Student: The target is the bacterial cell shape determination protein CcmA: MFQRTDTTTPTRSNHGGETIIAQGVKVEGDFTSDGNVVIEGEVTGNVQTSQHLHVGTSAKIRADVVAQDAVIAGEVRGNLSVTGKLDLLETSRVYGDISVHILSVAAGAQVNGKLTMSETDSSEQGNRREEKVRVEEKS

The starting nanobody, numbered sequentially along its chain, is: QVQLQESGGGLVQAGGSLRLSCAASGSISSLNAVGWYRQAPGKQRELVAVIIEDAPEYADSVKGRFTISRDNAKNTVYLQMDSLRPEDTAVYYCNAERFSGGYKEYWGQGTQVTVSS

Predicted complex (target, then binder):
């Protein structure tokens, strides 16, 4: 029984609204959302959203971060796992490992850690190229 | 699990000095940040000093008076505190962070520093 992450995409509703952690607010613990998240304050622990994350210039995050897409203008200490696009703006400071599909890095951004850009499937070389782990077969 | 143990706290007169030590049960060379926080009664815990990679950073209230260092061979982090003031009275906690391979944070049990006037 295999579950794909796509089933967690909030297509509805309901509150798929936006959560904002305002400047001056400090949150400790695991922060999980099914909607878009904007962080201008401080978060320690873990941050996870199935949608978009915006980390503002005043934000300080000490956490592993998981998001579909992210725009970072503040400080992150921890790993960033972004399944889609990660934008590191000129004021960003990231310490930790980054796993991402599409990366944009503005001049001035600071990144200290290992960068891994994921691929859909590694093809196994040899004779079973497309039939086995082709992007379409497993994607 | 990594454990941190502070030592070197105590009672000291204003203007005096103390050196805090934090011994780690695992190698601190694998930790990306090591540092010191303090908490006075009824106050929030606040950063005192941290080394991120090889770069020290200090709270404004202690710049020029405190010096953080680490000795990887002894697996120890130090905080040299000079020109102590009564306002420095607090429990001092050692802290370490690993960024690579997943975020992890470690805290010591704390050591009391009391500065009398």
């Amino acid at each position: 029984m295999f579950q794909r992450t796509d089933t967690t995409t909030p297509t509805r509703s309901n509150h798929g609204g936006e959560t904002i952690i305002a400047q001056g607010v400090k949150v400790e613990g695991d922060f999980t959302s099914d909607g878009n998240v904007v962080i201008e304050g401080e978060v320690t622990g873990n941050v996870q959203t199935s949608q978009h994350l915006h980390v503002g210039t005043s934000a300080k995050i000490r956490a592993d971060v998981v998001a579909q897409d992210a725009v970072i203008a503040g400080e992150v200490r921890g790993n960033l796992s972004v399944t889609g696009k990660l934008d590191l703006l000129e004021t960003s400071r990231v310490y930790g490992d980054i796993s991402v599909h599409i990366l944009s890095v503005a001049a001035g951004a600071q990144v200290n850690g290992k960068l891994t850009m994921s691929e859909t499937d590694s093809s196994e070389q040899g004779n079973r190229r497309e039939e086995k782990v082709r992007v379409e077969e497993k994607s | 699990q990594v454990q941190l143990q502070e030592s070197g706290g105590g009672l000291v007169q204003a203007g005096g000095s103390l050196r805090l030590s934090c011994a780690a049960s695992g190698s601190i060379s694998s930790l990306n940040a090591v540092g010191w926080y303090r908490q006075a009664p009824g106050k929030q815990r606040e950063l005192v000093a941290v080394i991120i990679e090889d770069a020290p950073e200090y709270a404004d209230s202690v710049k020029g008076r405190f010096t953080i260092s680490r000795d990887n061979a002894k697996n120890t982090v130090y905080l040299q505190m000079d020109s102590l003031r009564p306002e420095d009275t607090a429990v001092y906690y050692c802290n370490a962070e690993r960024f690579s391979g997943g975020y992890k944070e470690y805290w010591g049990q704390g050591t009391q520093v009391t500065v009398s006037s």

Tutor: Every structure and binding outcome here is predicted, not measured.

Student: What does E57P do to the binder?

Tutor: It scores below the starting design, which remains the template, the best design so far. Glu57 in CDR2 has no steady target contact, yet with proline the binder cannot be placed confidently. The contacts do not explain why.

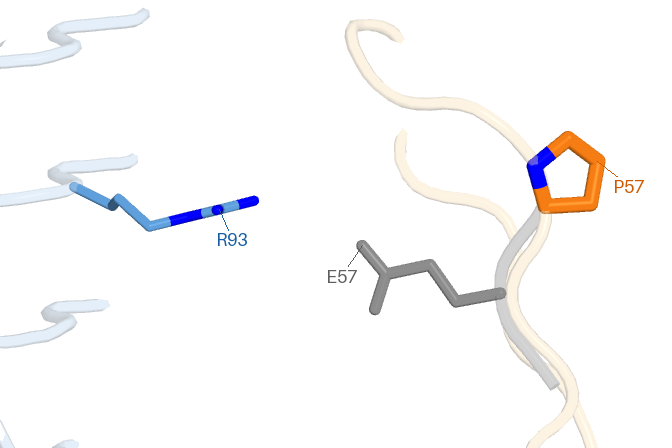
E57P is overlaid on the earlier pose near target Arg93, with the old side chain gray, the new one orange and target residues blue. Each close-up shows one of several predicted models, with close polar atoms joined by dashes; the text counts only contacts that most of the models share.

Student: What about A33G/E53K/D54G?

Tutor: This variant is predicted to weaken binding. In the template, Glu53 grazes target Tyr95 and Asn112, while binder Ala33 and Asp54 make no lasting contact. The variant's pose is uncertain, and no single substitution can be blamed.

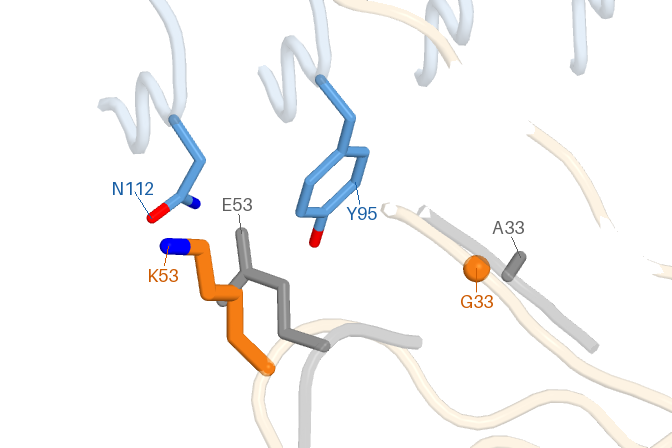
E53K and A33G are shown with target Tyr95 and Asn112.

Student: And F99M/S100A/Y103I, in CDR3?

Tutor: The modelled interface deteriorates sharply, leaving no reliable pose. Binder Phe99 rests against target Arg77 and Tyr95, and binder Tyr103 against target Arg62, Ala63 and Gly78. Losing both rings probably matters more than changing the lightly engaged Ser100, though the effects are not separated.

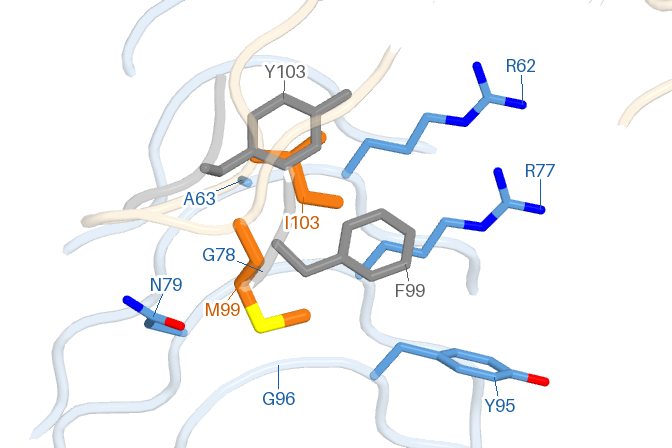
Y103I and F99M are overlaid on the earlier pose, with target residues including Arg62, Arg77 and Tyr95.

Student: How does E53K/P56I/S100G fare?

Tutor: It scores above the template and replaces it. Lys53 lightly touches the target around Asp97, where a positive charge plausibly suits better than a negative one. Binder Ile56 makes no steady contact, and Gly100 brushes target Asp64.

The pose shifts: binder Glu57 gains a hydrogen bond to target Tyr95, Phe99 reaches target Gly78, and the backbone bond to target Asp64 passes from binder Tyr103 to Gly101. The credit belongs to the combination.

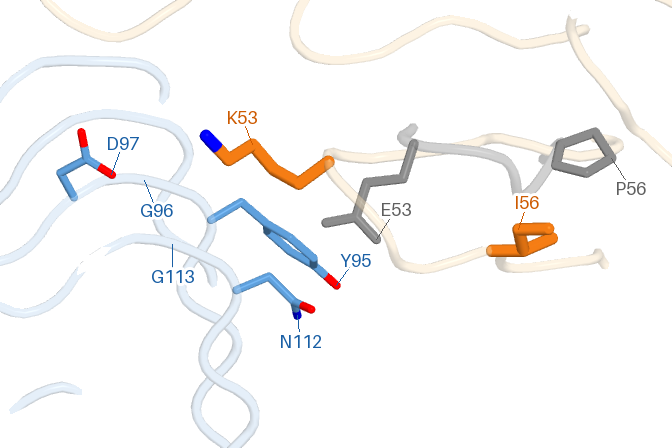
E53K and P56I are shown with target Tyr95, Gly96, Asp97, Asn112 and Gly113.

Student: What happens with L31F/A33G/D54G/E57P?

Tutor: The modelled interface improves, and all four are carried forward. Pro57 trades glutamate's hydrogen bond to target Tyr95 for packing against it, joined by binder Ala55. Gly54 grazes target Asn112, Lys53 settles against target Gly96, and Gly100's backbone bonds to target Asp64. Neither CDR1 substitution makes steady contact.

E57P alone scores lower in the starting design, so its effect appears to depend on the surrounding sequence.

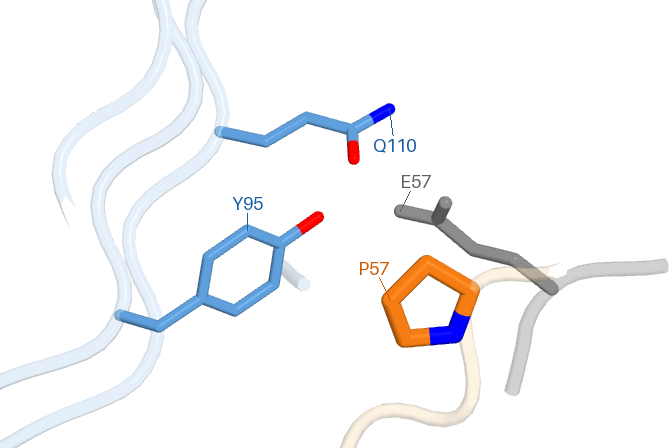
E57P is shown with target Tyr95 and Gln110.

Student: And I52V alone?

Tutor: It is predicted to strengthen binding and becomes the template. Valine, one carbon smaller, lies against target Arg77 and Tyr95 just as isoleucine does, while binder Tyr103 regains its backbone bond to target Asp64. The smaller side chain may let the loops seat better.

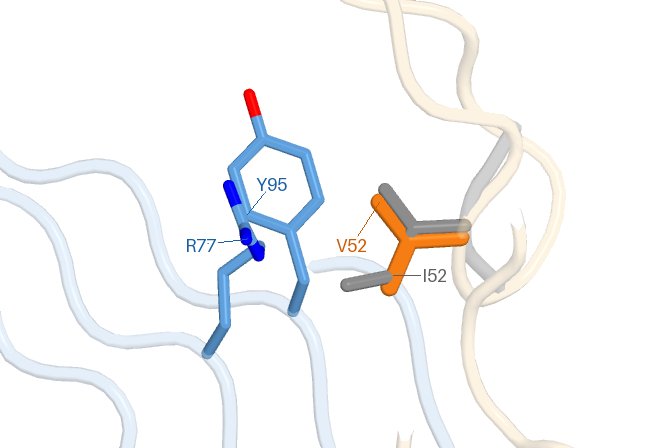
I52V is shown with target Arg77 and Tyr95.

Student: What comes of K53Y/F99D/E105Y?

Tutor: It scores far below the template, with no dependable pose. In the template, Lys53 forms a salt bridge with target Asp97, Glu105 forms one with target Arg62, and Phe99 covers target Arg77, Gly78 and Gly96. Removing both charge pairs along with that ring probably costs too much.

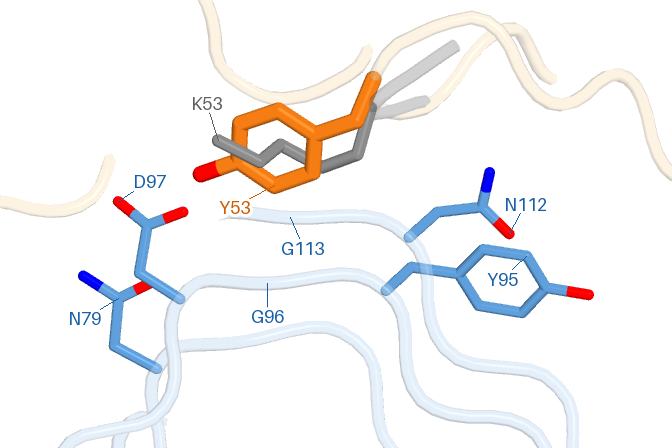
K53Y is overlaid on the earlier pose, with target residues including Tyr95, Asp97 and Asn112.

Student: How about V52I/K53G/P57E?

Tutor: Binding is predicted to weaken greatly. Ile52 keeps valine's contacts, but Gly53 gives up lysine's salt bridge and packing. Glu57 hydrogen-bonds to target Tyr95 again, yet sits near target Glu75, which may repel it. Binder Tyr37, Ala55 and Tyr103 also lose contacts, so the changes spread beyond the substituted sites.

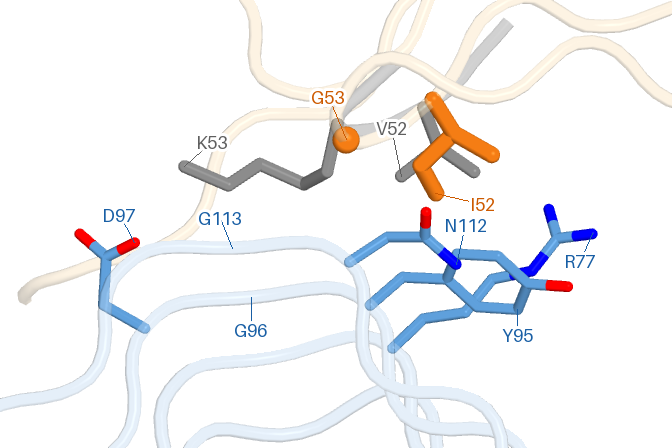
K53G and V52I are shown with target residues including Arg77, Tyr95 and Asp97.

Student: What does E97L do?

Tutor: The modelled interface deteriorates severely, and the binder's placement becomes uncertain. Binder Glu97, in CDR3, forms a salt bridge with target Arg77, which uncharged leucine cannot do. As the only substitution, it suggests that this charge pair is an anchor.

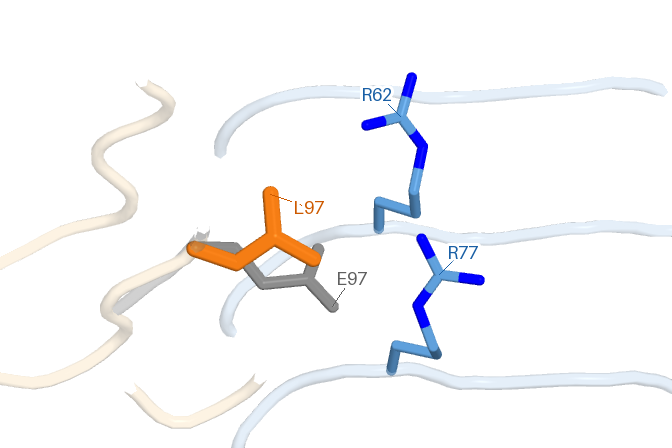
E97L is overlaid on the earlier pose beside target Arg62 and Arg77.

Student: And V52I/K53G/G54S?

Tutor: This variant scores far below the template. Ile52 touches target Tyr95 but not Arg77, and neither Gly53 nor Ser54 holds a steady contact. Binder Phe99 picks up target Asn79, which apparently cannot offset the looser CDR2.

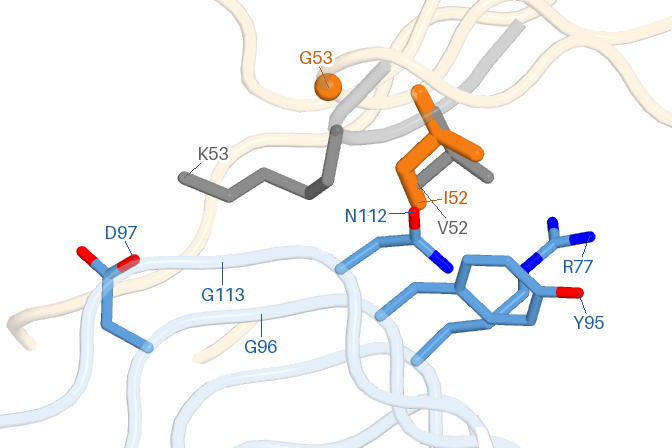
K53G and V52I appear with target residues including Arg77, Tyr95 and Asn112.

Student: What is the result of F99H?

Tutor: It is predicted to weaken binding substantially. Histidine keeps the contact with target Gly78 but loses those with Arg77 and Gly96. Binder Val52 and Lys53 lose packing too, so the larger, less polar phenyl ring may help seat CDR2 as well as CDR3.

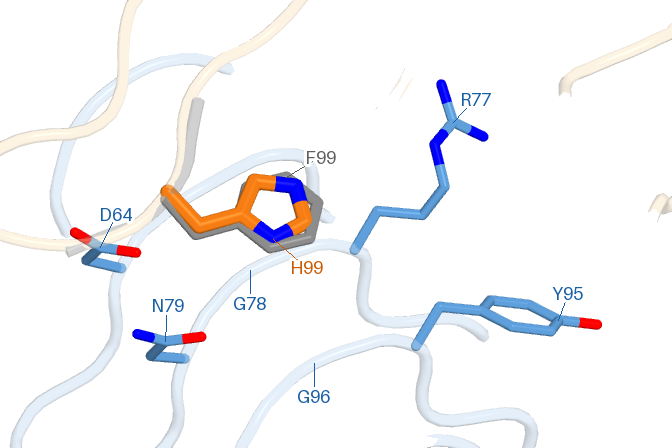
F99H is shown with target residues including Arg77, Gly78 and Gly96.

Student: How does E97A/G100S/G102D compare?

Tutor: It scores far lower, without a trustworthy pose. Alanine removes the salt bridge to target Arg77. Both binder glycines bond through their backbones to target Asp64; side chains could distort that loop, and the new aspartate could be repelled there. These possible causes cannot be told apart.

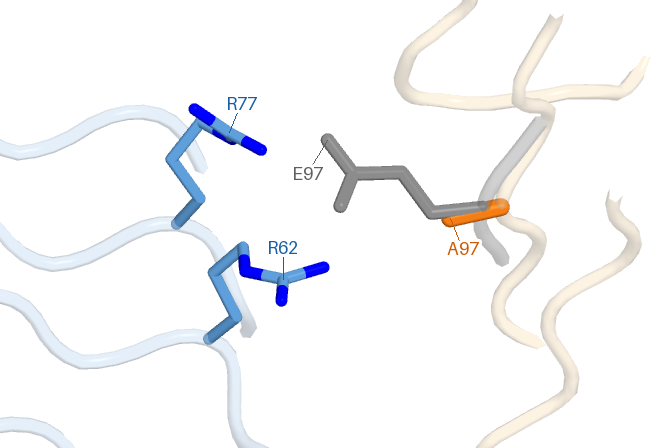
E97A is overlaid on the earlier pose beside target Arg62 and Arg77.

Student: What about G54I/E97K/G101A?

Tutor: The modelled interface deteriorates greatly, and no clear pose emerges. Binder Lys97 puts a positive charge where glutamate pairs with target Arg77, a likely source of repulsion. The two binder glycines, which skim target Asn112 and Asp64 respectively, also gain bulk that may contribute.

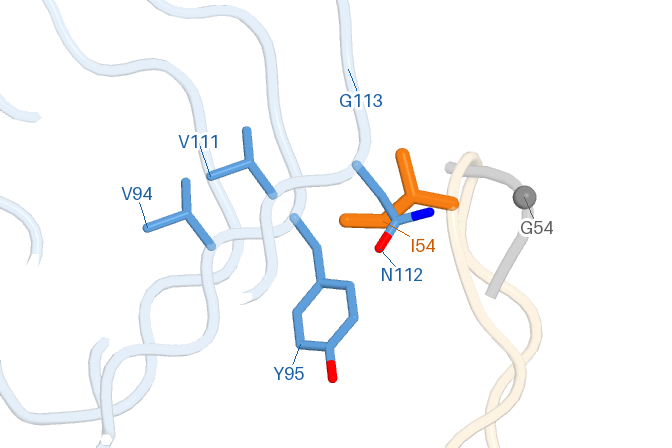
G54I is overlaid on the earlier pose, with target residues including Tyr95, Val111 and Asn112.

Student: And G54T by itself?

Tutor: It scores far below the template. Threonine grazes target Asn112 as glycine does, while binder Lys53 loses its packing against target Tyr95. That hardly explains so large a drop; perhaps the loop needs a backbone shape that glycine adopts more easily.

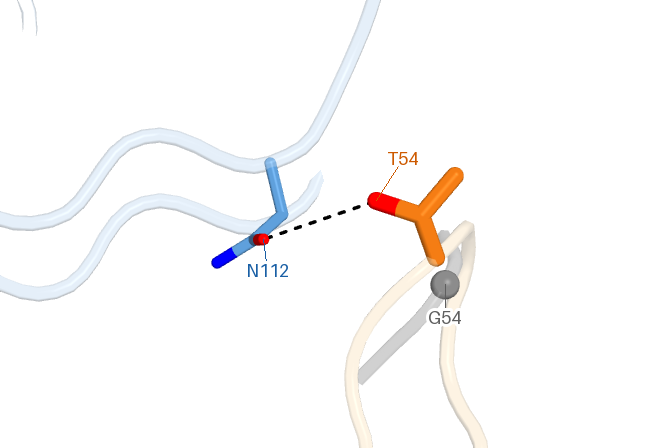
G54T is shown with target Asn112.

Student: What happens with K53L/G54A/F99Y/G102Y?

Tutor: Binding is predicted to weaken sharply, and the pose is unreliable. Leucine cannot pair with target Asp97, Tyr99 adds a hydroxyl to a packed ring, and two binder glycines gain side chains, one beside target Asp64. Any of these could contribute.

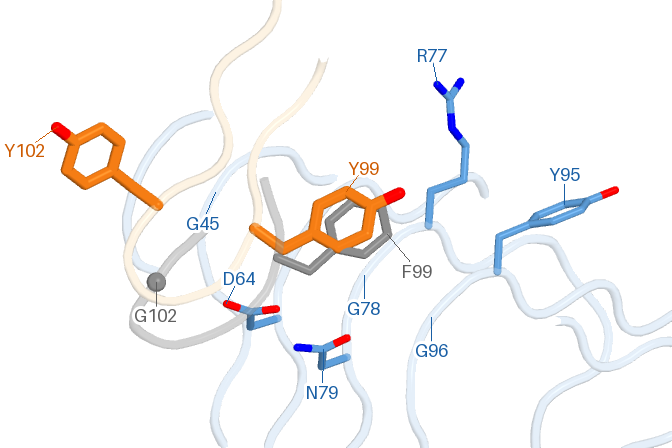
F99Y and G102Y are shown with target residues including Asp64, Arg77 and Gly78.

Student: What does P57Y do?

Tutor: The modelled interface deteriorates steeply. Pro57 nestles against target Tyr95, whereas the tyrosine variant cannot be placed with confidence. The larger ring may not fit, or this template may rely on proline's rigidity.

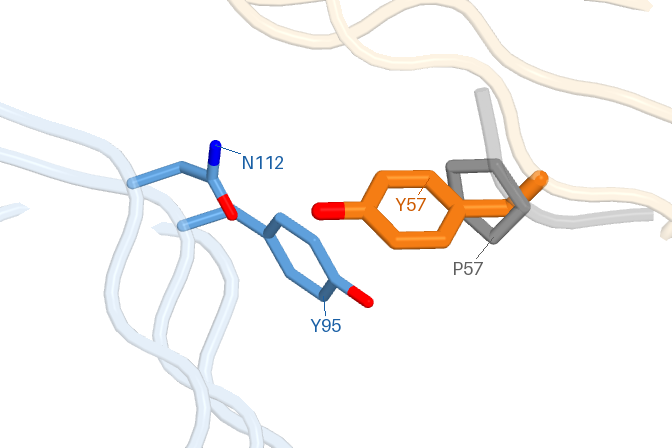
P57Y is overlaid on the earlier pose near target Tyr95 and Asn112.

Student: Which design is best overall?

Tutor: The template reached with I52V, which scores far above the start and has a confidently predicted interface. It carries L31F/A33G/I52V/E53K/D54G/P56I/E57P/S100G, and its sequence is: QVQLQESGGGLVQAGGSLRLSCAASGSISSFNGVGWYRQAPGKQRELVAVIVKGAIPYADSVKGRFTISRDNAKNTVYLQMDSLRPEDTAVYYCNAERFGGGYKEYWGQGTQVTVSS

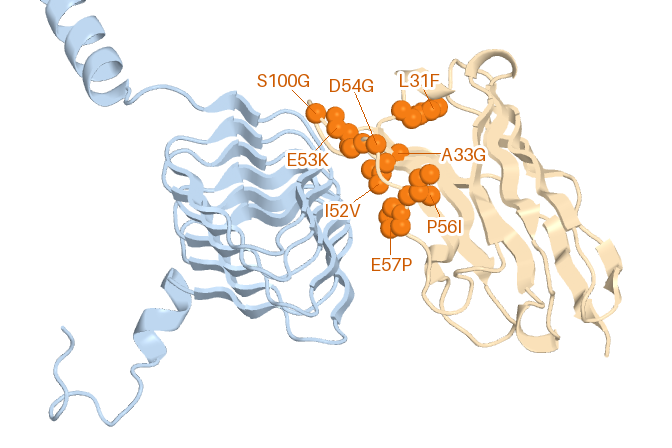
The whole final complex has the target pale blue, the binder pale orange and side chains that differ from the start as orange spheres.

Student: So what does this target want from a binder?

Tutor: The predictions favor matched charges: binder Glu97 against target Arg77, binder Glu105 against target Arg62, and binder Lys53 against target Asp97. Of these, only Glu97 is tested alone.

They also favor aromatic rings in CDR3, with Phe99 over target Arg77, Gly78 and Gly96, and binder Tyr103 over target Thr44, Gly45, Arg62 and Ala63. Framework Tyr37 adds a hydrogen bond to target Arg77. In CDR2, compact nonpolar Val52, Ala55 and Pro57 gather around target Tyr95, although proline is favored only in the later context. Glycine appears to suit binder position 54, as well as 100 and 102, whose backbones bond to target Asp64.

The changes to avoid in this binder, by these predictions, are removing its paired charges, replacing Phe99 even with histidine, and adding bulk at positions 52, 54 or 57.